User: The target is the HRDC domain-containing protein from Flavobacteriaceae, and the binder is an antibody Fv, numbered sequentially along each chain.

Target: LQQPGSFMMTEDHIYEVGGSDSIVSAGRSGGTDENLVKILKELRKNVAKKRGLAPYLVFQDPSLEDMALKYPVTIEELGNIHGVGEGKAKKYGQEFIDTISRYVEENDITR

Starting design: VH: QVQLQESGPGLVKPSETLSLTCTVSGGSISRYTDSWIRQPPGKGLEWIGYINYKGSTTYNPSLKSRVTISVDTSKKQFSLKLSSVTAADTAVYYCARLVFIIGGLTLAIWGQGTMVTVSS VL: QSALTQPASVSGSPGQSITISCTGTSSYIGGGYTISWYQQHPGKAPKFMIYDASNRASGVSNRFSGSKSGNTASLTISGLQAEDEADYYCSSSRIKRDSAFGGGTKLTVL

Co-folded model of the target and the binder:
């Protein structure tokens, strides 16, 4: 178990703040939502294909991971995501917030 | 890989309650929504309802007054109870798992189905 | 009485292409609802084939394709084979709002 600085039992436990860099389970349990990361990576691939871009030029992996932690549902919220500024949020973001909004609604995610 | 298996009595008397269990194996129960669907002999598919891992349910309005779906996450099971059954409730009953993919939750994984006959 | 209308049956000869239609209201074929297709052989559970109108599920042959235009979703099977003989169902759903299955289409391979 690689969990320095915090008491950690399983992948589903929320790791405590205070310098720990550990990733916990997805959703309101305090970790990146791995299911949503997979969905967002597929969405990025589709958006990139439509625009003739490499996927990282749309959003990089850390940005998608932060989306799957914070669940942005508006363009404004998306603009506050790591590695996503106002420009990228407006340019590429509508499909992403639509997908995240539906994901949040259909899975009863508490933001 | 996730597998779903229906179990329960294959014969139920009219006016009694049909009770089925779906057991989930080979995967996590967390963050999933699961469903019951039925198919009368020679007829089409009819959804019965959905339940998520938190116990939140959505029912087909035509069955809502008679149906209860519940989940037991510790046993990796969810169940169907359909009260006051008649011959019209004779059908193959399927459990299925919704998987969120682009476009929303989709019935991606199905059990093999179990025939329930309502007869005296 | 289904919100989604499919032909009761279609037929084709081996090697041909056939198309099964699924027609609904604009809200069911559009409006944020997900469109899926399922194949069901006699005595078997439905098999998930197509999602979001046009994407193949994992492991599904590229002979199967889906499309949507106007108020109609379509499933096309090219290079028809005997094992394609089955019932085919479309569905349109948005889980917290509304769901519907089409009435099903029996495909016969002549």
């Amino acid at each position: 178990l690689q969990q320095p600085g915090s008491f950690m039992m399983t992948e589903d436990h929320i790791y405590e703040v205070g310098g720990s860099d550990s990733i916990v389970s997805a959703g309101r349990s305090g970790g990146t939502d791995e299911n949503l990361v997979k969905i967002l990576k597929e969405l990025r691939k589709n958006v990139a294909k439509k625009r003739g871009l490499a996927p990282y030029l749309v959003f990089q992996d850390p940005s998608l991971e932060d989306m799957a932690l914070k669940y942005p549902v508006t363009i404004e919220e998306l603009g506050n995501i790591h590695g996503v500024g106002e420009g990228k949020a407006k340019k590429y973001g509508q499909e992403f917030i639509d997908t995240i909004s539906r994901y949040v609604e259909e899975n009863d995610i508490t933001r | 890989q996730v597998q779903l298996q229906e179990s329960g009595p294959g014969l139920v008397k009219p006016s009694e309650t049909l009770s089925l269990t779906c057991t989930v194996s080979g995967g996590s129960i967390s963050r999933y929504t699961d469903s019951w669907i039925r198919q009368p002999p020679g007829k089409g598919l009819e959804w019965i309802g959905y339940i998520n891992y938190k116990g939140s349910t959505t029912y087909n309005p035509s069955l809502k007054s008679r149906v209860t779906i519940s989940v037991d996450t510790s046993k990796k099971q969810f169940s169907l109870k359909l009260s006051s059954v008649t011959a019209a409730d004779t059908a193959v009953y399927y459990c299925a798992r919704l998987v969120f993919i682009i476009g929303g939750l989709t019935l991606a994984i199905w059990g093999q189905g179990t025939m329930v006959t309502v007869s005296s | 009485q289904s919100a989604l209308t499919q032909p009761a049956s279609v037929s084709g000869s081996p090697g041909q292409s056939i198309t099964i239609s699924c027609t609904g209201t604009s809200s069911y074929i559009g409006g944020g609802y997900t469109i899926s297709w399922y194949q069901q052989h006699p005595g078997k559970a439905p098999k998930f084939m197509i999602y979001d109108a046009s994407n193949r599920a994992s492991g599904v042959s590229n002979r199967f394709s889906g499309s949507k235009s106007g108020n109609t979703a379509s499933l096309t099977i090219s290079g028809l084979q005997a094992e394609d003989e089955a019932d085919y169902y479309c569905s349109s759903s948005r889980i917290k709002r509304d769901s519907a299955f089409g009435g099903g289409t029996k495909l016969t391979v002549l």

Every structure and every outcome discussed here is a computed prediction; none has been tested in the laboratory. The first candidate is VH I102N. What does I102 do, and how does the substitution fare?

Reply: I102 sits in CDR-H3, where its greasy side chain rests against E42 and L43 on a target helix. Predicted affinity is much lower with N102, and the starting design remains the working design. The model finds no dependable placement for the new residue. A likely reason is that a polar amide is a poor substitute for isoleucine beside L43.

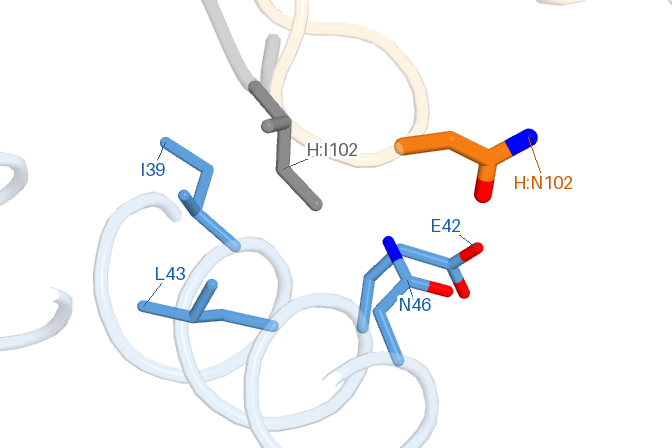
VH I102N, with the old side chain in gray, the new one in orange and target residues I39, E42, L43 and N46 in blue. Each close-up shows one of several predicted models, with close polar atoms joined by dashes; the discussion ignores those that don't recur across predictions.

User: The next candidate is VH N52V, in CDR-H2. What is at stake there?

Reply: N52 hydrogen-bonds to D108, in a target loop. The predicted effect of valine is strongly negative, so N52 stays. No reliable pose emerges for V52. Its side chain cannot hydrogen-bond, which probably leaves D108 without its partner.

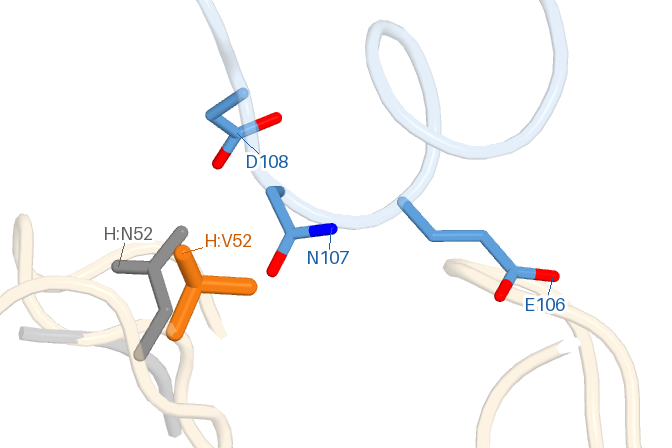
VH N52V near target residues E106, N107 and D108.

User: Now two CDR-H3 substitutions together, VH I102A + L105F. What were the old residues touching?

Reply: I102 lies against E42 and L43. L105 contacts E106 and also hydrogen-bonds to it through its own backbone. Predicted affinity drops sharply, and the working design is unchanged. Neither new residue is placed with confidence. Alanine offers less hydrophobic surface and phenylalanine brings more bulk, but the pair cannot show which matters more.

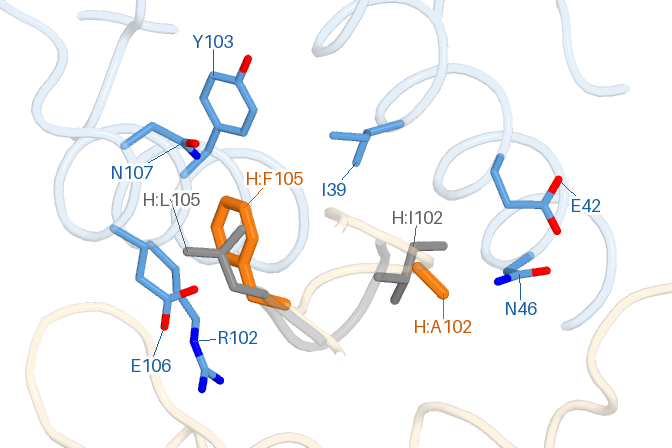
VH I102A + L105F, with target residues including I39, E42, N46, R102 and E106.

User: Moving to CDR-H1, the candidate is VH I29D + R31K. Do those positions reach the target?

Reply: I29 has no steady contact, while R31 leans on A26. Predicted affinity is much higher, so D29 and K31 both enter the working design. The binder settles into a shifted pose in which K31 rests against I109. Elsewhere, the side chain of VH Y53 gains a hydrogen bond to the backbone of N107, and VL K96 now lies against E106. D29 still has no steady contact, so its share of the gain is unexplained. The benefit may come largely from the new pose.

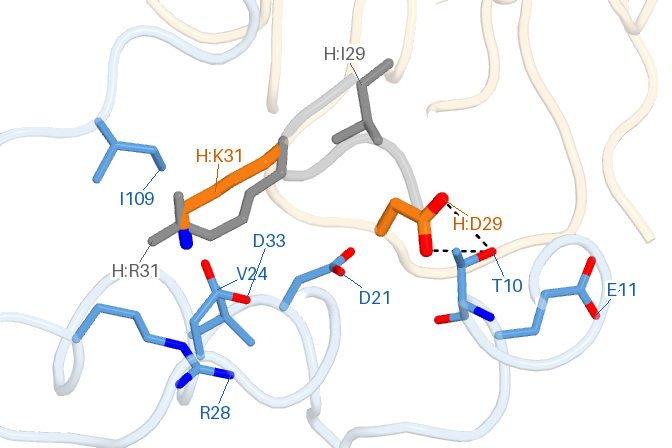
VH I29D + R31K, with target residues including D21, R28, D33 and I109.

User: Next, a candidate across both chains: VH S28N + VL Y51F + VL R94D. Which of these residues matters at the interface?

Reply: Only R94, in CDR-L3, has a steady role: it forms a salt bridge with E105, though it also sits near the like-charged R102. S28, in CDR-H1, and Y51, in the framework, make no steady contact. Predicted affinity is much lower, and none of the three is kept. The pose shifts, D94 and F51 have no steady contact, N28 only grazes E16, and VH V99 moves against Y15. The reversed charge at 94 is the likeliest problem, since aspartate cannot pair with E105.

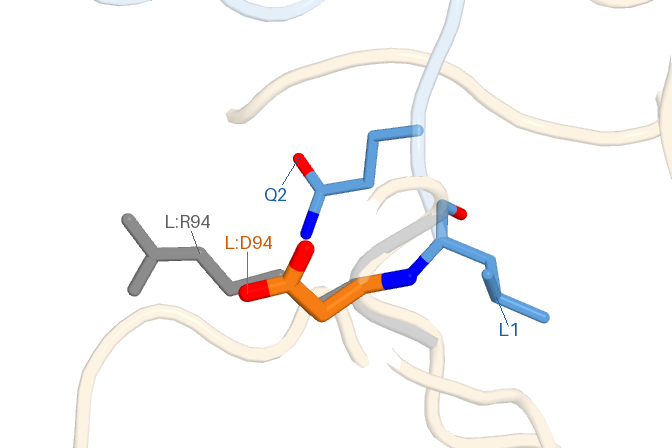
VL R94D, with target residues L1 and Q2.

User: The following candidate is VH F100V + I101Q + VL S58T. What does the original trio contribute?

Reply: F100, in CDR-H3, lies across I39, R102 and Y103. Its neighbor I101 and VL S58, in CDR-L2, have no steady contact. Predicted affinity is lower, though the fall is less severe than in the earlier losses, and the working design keeps its residues. V100 just brushes I39, Q101 now sits against I39, and T58 touches nothing steadily. New hydrogen bonds appear from VH N52, VH K54 and VL R94, while K31 loses I109 and K96 loses E106. Valine is smaller than phenylalanine and has no ring, so it probably covers this patch poorly.

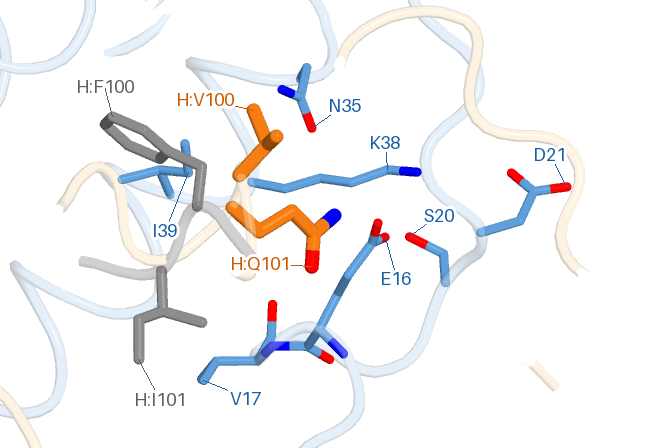
VH F100V + I101Q, with target residues including V17, N35, K38 and I39.

User: Another CDR-H3 pair comes next, VH F100Y + I102N. What are the starting contacts?

Reply: F100 covers I39, R102 and Y103, and I102 meets E42 and L43. This time the predicted effect is positive, and Y100 and N102 both join the working design. Y100 touches I39, T99, R102, Y103 and E106, and its side chain hydrogen-bonds to E106 and to the backbone of Y103. N102 lies against N46, and its backbone hydrogen-bonds to E42. VH T33 and N52 also gain hydrogen bonds at E106, while K31, Y53 and K54 each lose a contact. Tyrosine plausibly helps by keeping the aromatic ring and adding a polar hydroxyl. N102 did poorly alone in the starting design, so its value seems to depend on its surroundings.

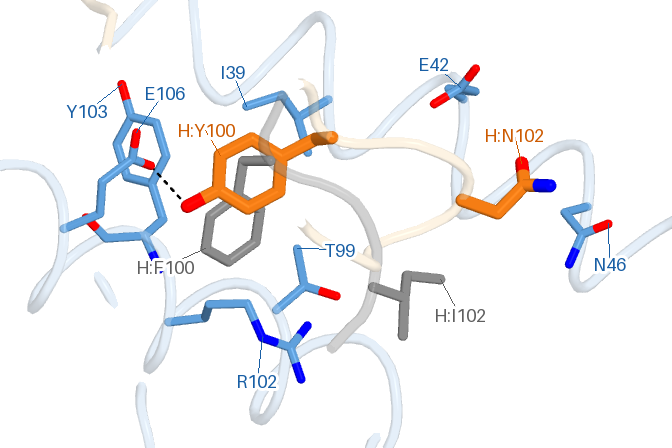
VH F100Y + I102N, with target residues including I39, E42, N46, Y103 and E106.

User: Now VH L105P + VL I95Y. What do these two residues hold?

Reply: Both touch the same target helix: L105 meets R102 and E106, and VL I95, in CDR-L3, meets E106. Predicted affinity is far lower, and both original residues stay. The model places neither P105 nor Y95 reliably. The larger tyrosine may crowd the site and proline may stiffen the loop, but this candidate cannot separate the two.

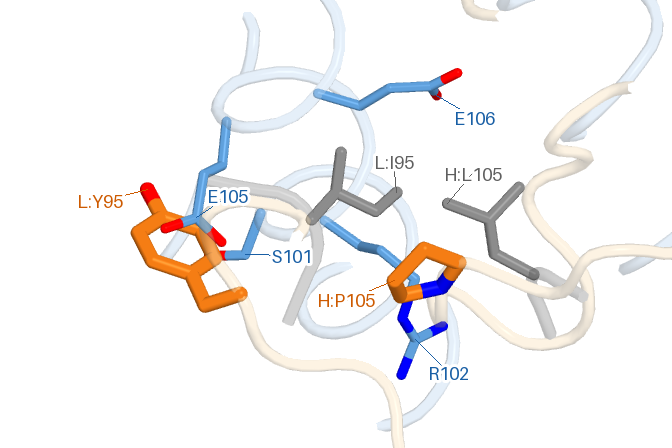
VH L105P + VL I95Y near target residues S101, R102, E105 and E106.

User: The next candidate changes three CDR-H3 positions, VH I101Y + G103L + L105P. What is there beforehand?

Reply: I101 only skims E42. G103 hydrogen-bonds through its backbone to T99 and R102, and L105 rests on R102 and E106. The predicted effect is strongly negative, and nothing is carried forward. In the shifted pose Y101 grazes I39, L103 grazes R102, and P105 has no steady contact. K31, Y53 and Y100 pick up contacts, but T33 and N52 lose theirs with E106. One plausible cause is leucine's bulk at a position where glycine's backbone had been bonding directly to the target.

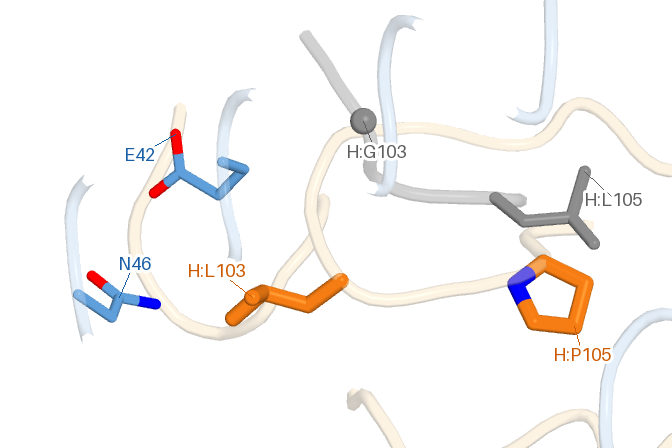
VH G103L + L105P, with target residues E42 and N46.

User: Then VH Y32R + N52D + VL K96Y. What would these replace?

Reply: Y32, in CDR-H1, merely skims E106 and N107. The side chain of N52 hydrogen-bonds to D108 and to the backbone of E106. VL K96 lies along E105 and E106 and forms a salt bridge with D108. Predicted affinity falls steeply, and the working design stands. None of the new residues has a trustworthy pose. Charge offers a likely explanation: D52 brings a negative group towards D108, and Y96 removes a positive one.

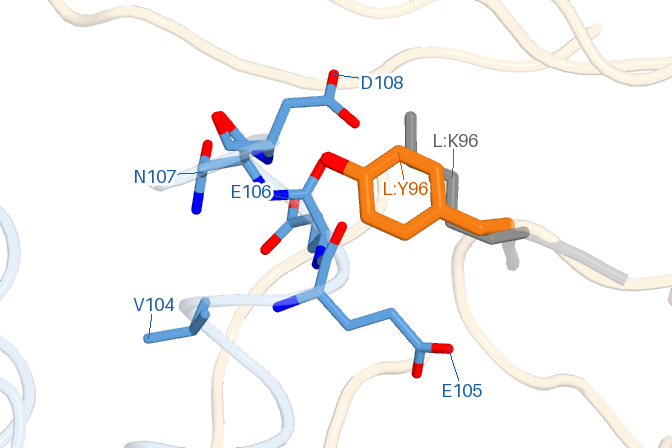
VL K96Y, with target residues V104, E105, E106, N107 and D108.

User: A single substitution follows, VH G104T in CDR-H3. Does G104 do much?

Reply: It has only a marginal contact with R102. Predicted affinity is higher, and T104 becomes part of the working design. Yet T104 touches R102 just as lightly, and VL R94 loses its salt bridge with E105. The contacts do not explain this gain.

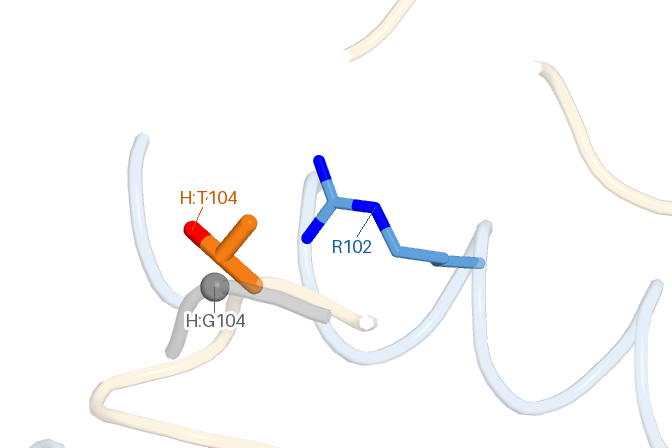
VH G104T near target residue R102.

User: Next is VH Y32F + VL K96Y. What do the old side chains offer?

Reply: Y32 grazes E106 and N107, while K96 contacts E105 and E106 and pairs with D108. The predicted effect is again strongly negative, so Y32 and K96 remain. Neither replacement is confidently placed. The loss of lysine's positive charge beside three acidic residues is the likelier cause, although Y96 has never been tried alone.

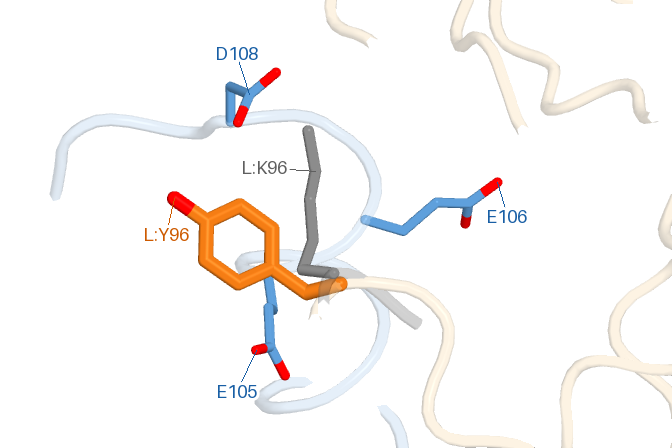
VL K96Y near target residues E105, E106 and D108.

User: The candidate after that is VH S30D + L105P + VL I35L. Which of the old residues touch the target?

Reply: Just L105, which rests on R102 and E106; S30, in CDR-H1, and VL I35, in CDR-L1, have no steady contact. Predicted affinity is higher, and the working design takes on D30, P105 and VL L35. P105 keeps R102 but gives up E106, L35 still touches nothing steadily, and D30 sits near D33 of the target, a like charge that should not help in itself. D29 now reaches N35, and Y53 regains its bond to the backbone of N107, while K54 loses one there. The contacts do not show which substitution is responsible. Proline is evidently acceptable in this company, despite the two earlier combinations that included it.

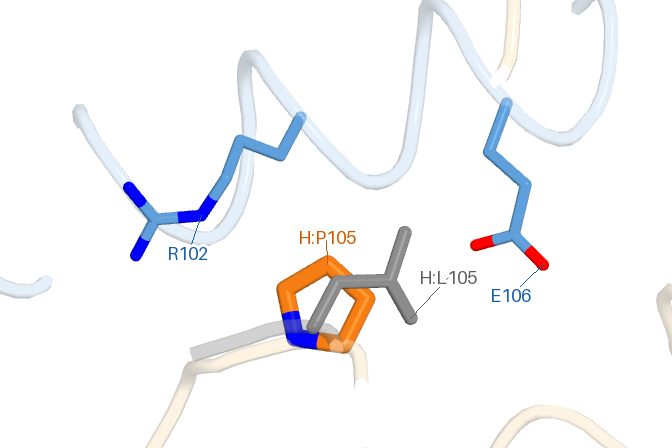
VH L105P near target residues R102 and E106.

User: Now VH T33D + N102I. What do T33 and N102 do in the working design?

Reply: T33, in CDR-H1, touches E106 and hydrogen-bonds to it. N102 lies against N46 and bonds to E42 through its backbone. Predicted affinity is much lower, and both residues stay. No dependable pose is found for either replacement. An aspartate at VH 33 would probably be repelled by E106; the part played by I102 is unclear.

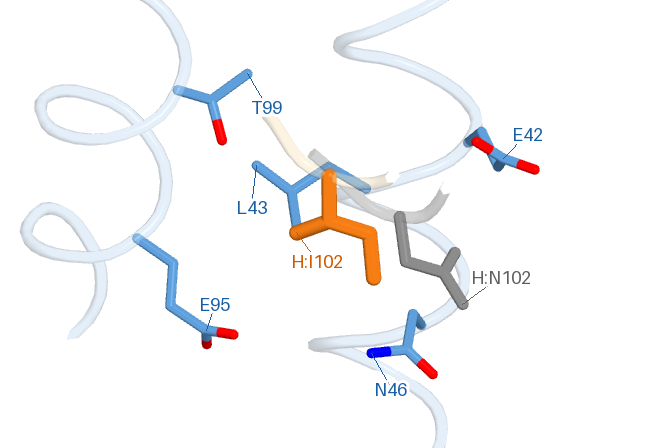
VH N102I, with target residues E42, L43, N46, E95 and T99.

User: And VH N102S + G103K, side by side in CDR-H3?

Reply: N102 has the E42 and N46 contacts just described, and G103 hydrogen-bonds to R102 through its backbone. The predicted effect is strongly negative, leaving the working design as it was. Neither S102 nor K103 is placed reliably. Lysine adds both bulk and a positive charge near R102, which may be the main trouble, but serine's effect cannot be separated.

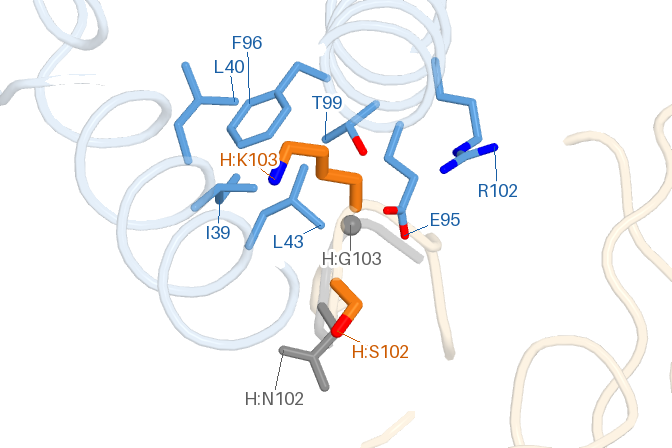
VH N102S + G103K, with target residues including I39, L43, T99 and R102.

User: Which design ends up best, and what does it carry?

Reply: It is the one that took on VH S30D + L105P + VL I35L, on top of VH I29D, R31K, F100Y, I102N and G104T. Its predicted affinity is much higher than the starting design's, and its modelled interface is confident. In that model D29 forms a salt bridge with K38, K31 pairs with D33 of the target, and VL R94 is again paired with E105.

Final design: VH: QVQLQESGPGLVKPSETLSLTCTVSGGSDDKYTDSWIRQPPGKGLEWIGYINYKGSTTYNPSLKSRVTISVDTSKKQFSLKLSSVTAADTAVYYCARLVYINGTPTLAIWGQGTMVTVSS VL: QSALTQPASVSGSPGQSITISCTGTSSYIGGGYTLSWYQQHPGKAPKFMIYDASNRASGVSNRFSGSKSGNTASLTISGLQAEDEADYYCSSSRIKRDSAFGGGTKLTVL

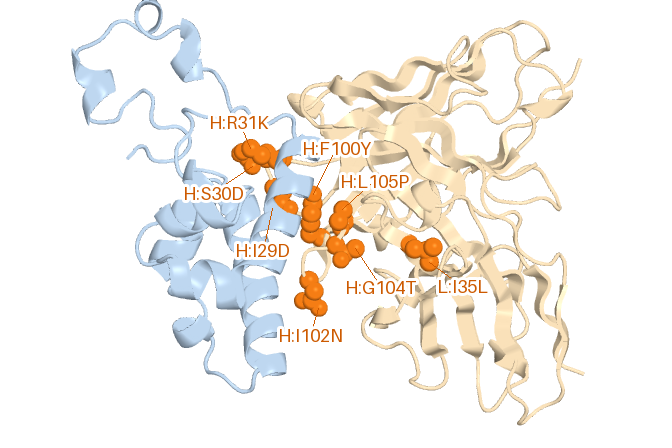
The whole final complex, with the target in pale blue, the binder in pale orange and the side chains that differ from the start as orange spheres.

User: So what does this target want from a binder?

Reply: The predictions favor a polar, charge-matched surface around one aromatic anchor. At VH 100 they favor a large aromatic side chain over I39 and Y103, and tyrosine can also hydrogen-bond to E106; the combination with small valine there did worse.

The acidic stretch E105, E106 and D108 calls for positive or neutral hydrogen-bonding partners. VL K96 and VH N52 suit it, and T33 fits beside E106. Valine at 52 fared badly alone, and the combinations that put aspartate at VH 52, VH 33 or VL 94, or tyrosine at VL 96, all did badly too. R94 is a softer case, since one gain came while its salt bridge was absent.

In CDR-H3, G103 is best left alone: its backbone bonds to R102, and both combinations with a larger residue there failed in prediction. Positions 102 and 105 depend on context. N102 does well alongside Y100 but not alone in the starting design, and P105 appears in both losing and winning combinations. In CDR-H1, D29 and K31 arrived together with a large predicted gain, and they end up facing K38 and D33, their opposite charges. The benefits of T104, D30 and VL L35 have no clear explanation in the contacts, so they are weak grounds for a general rule.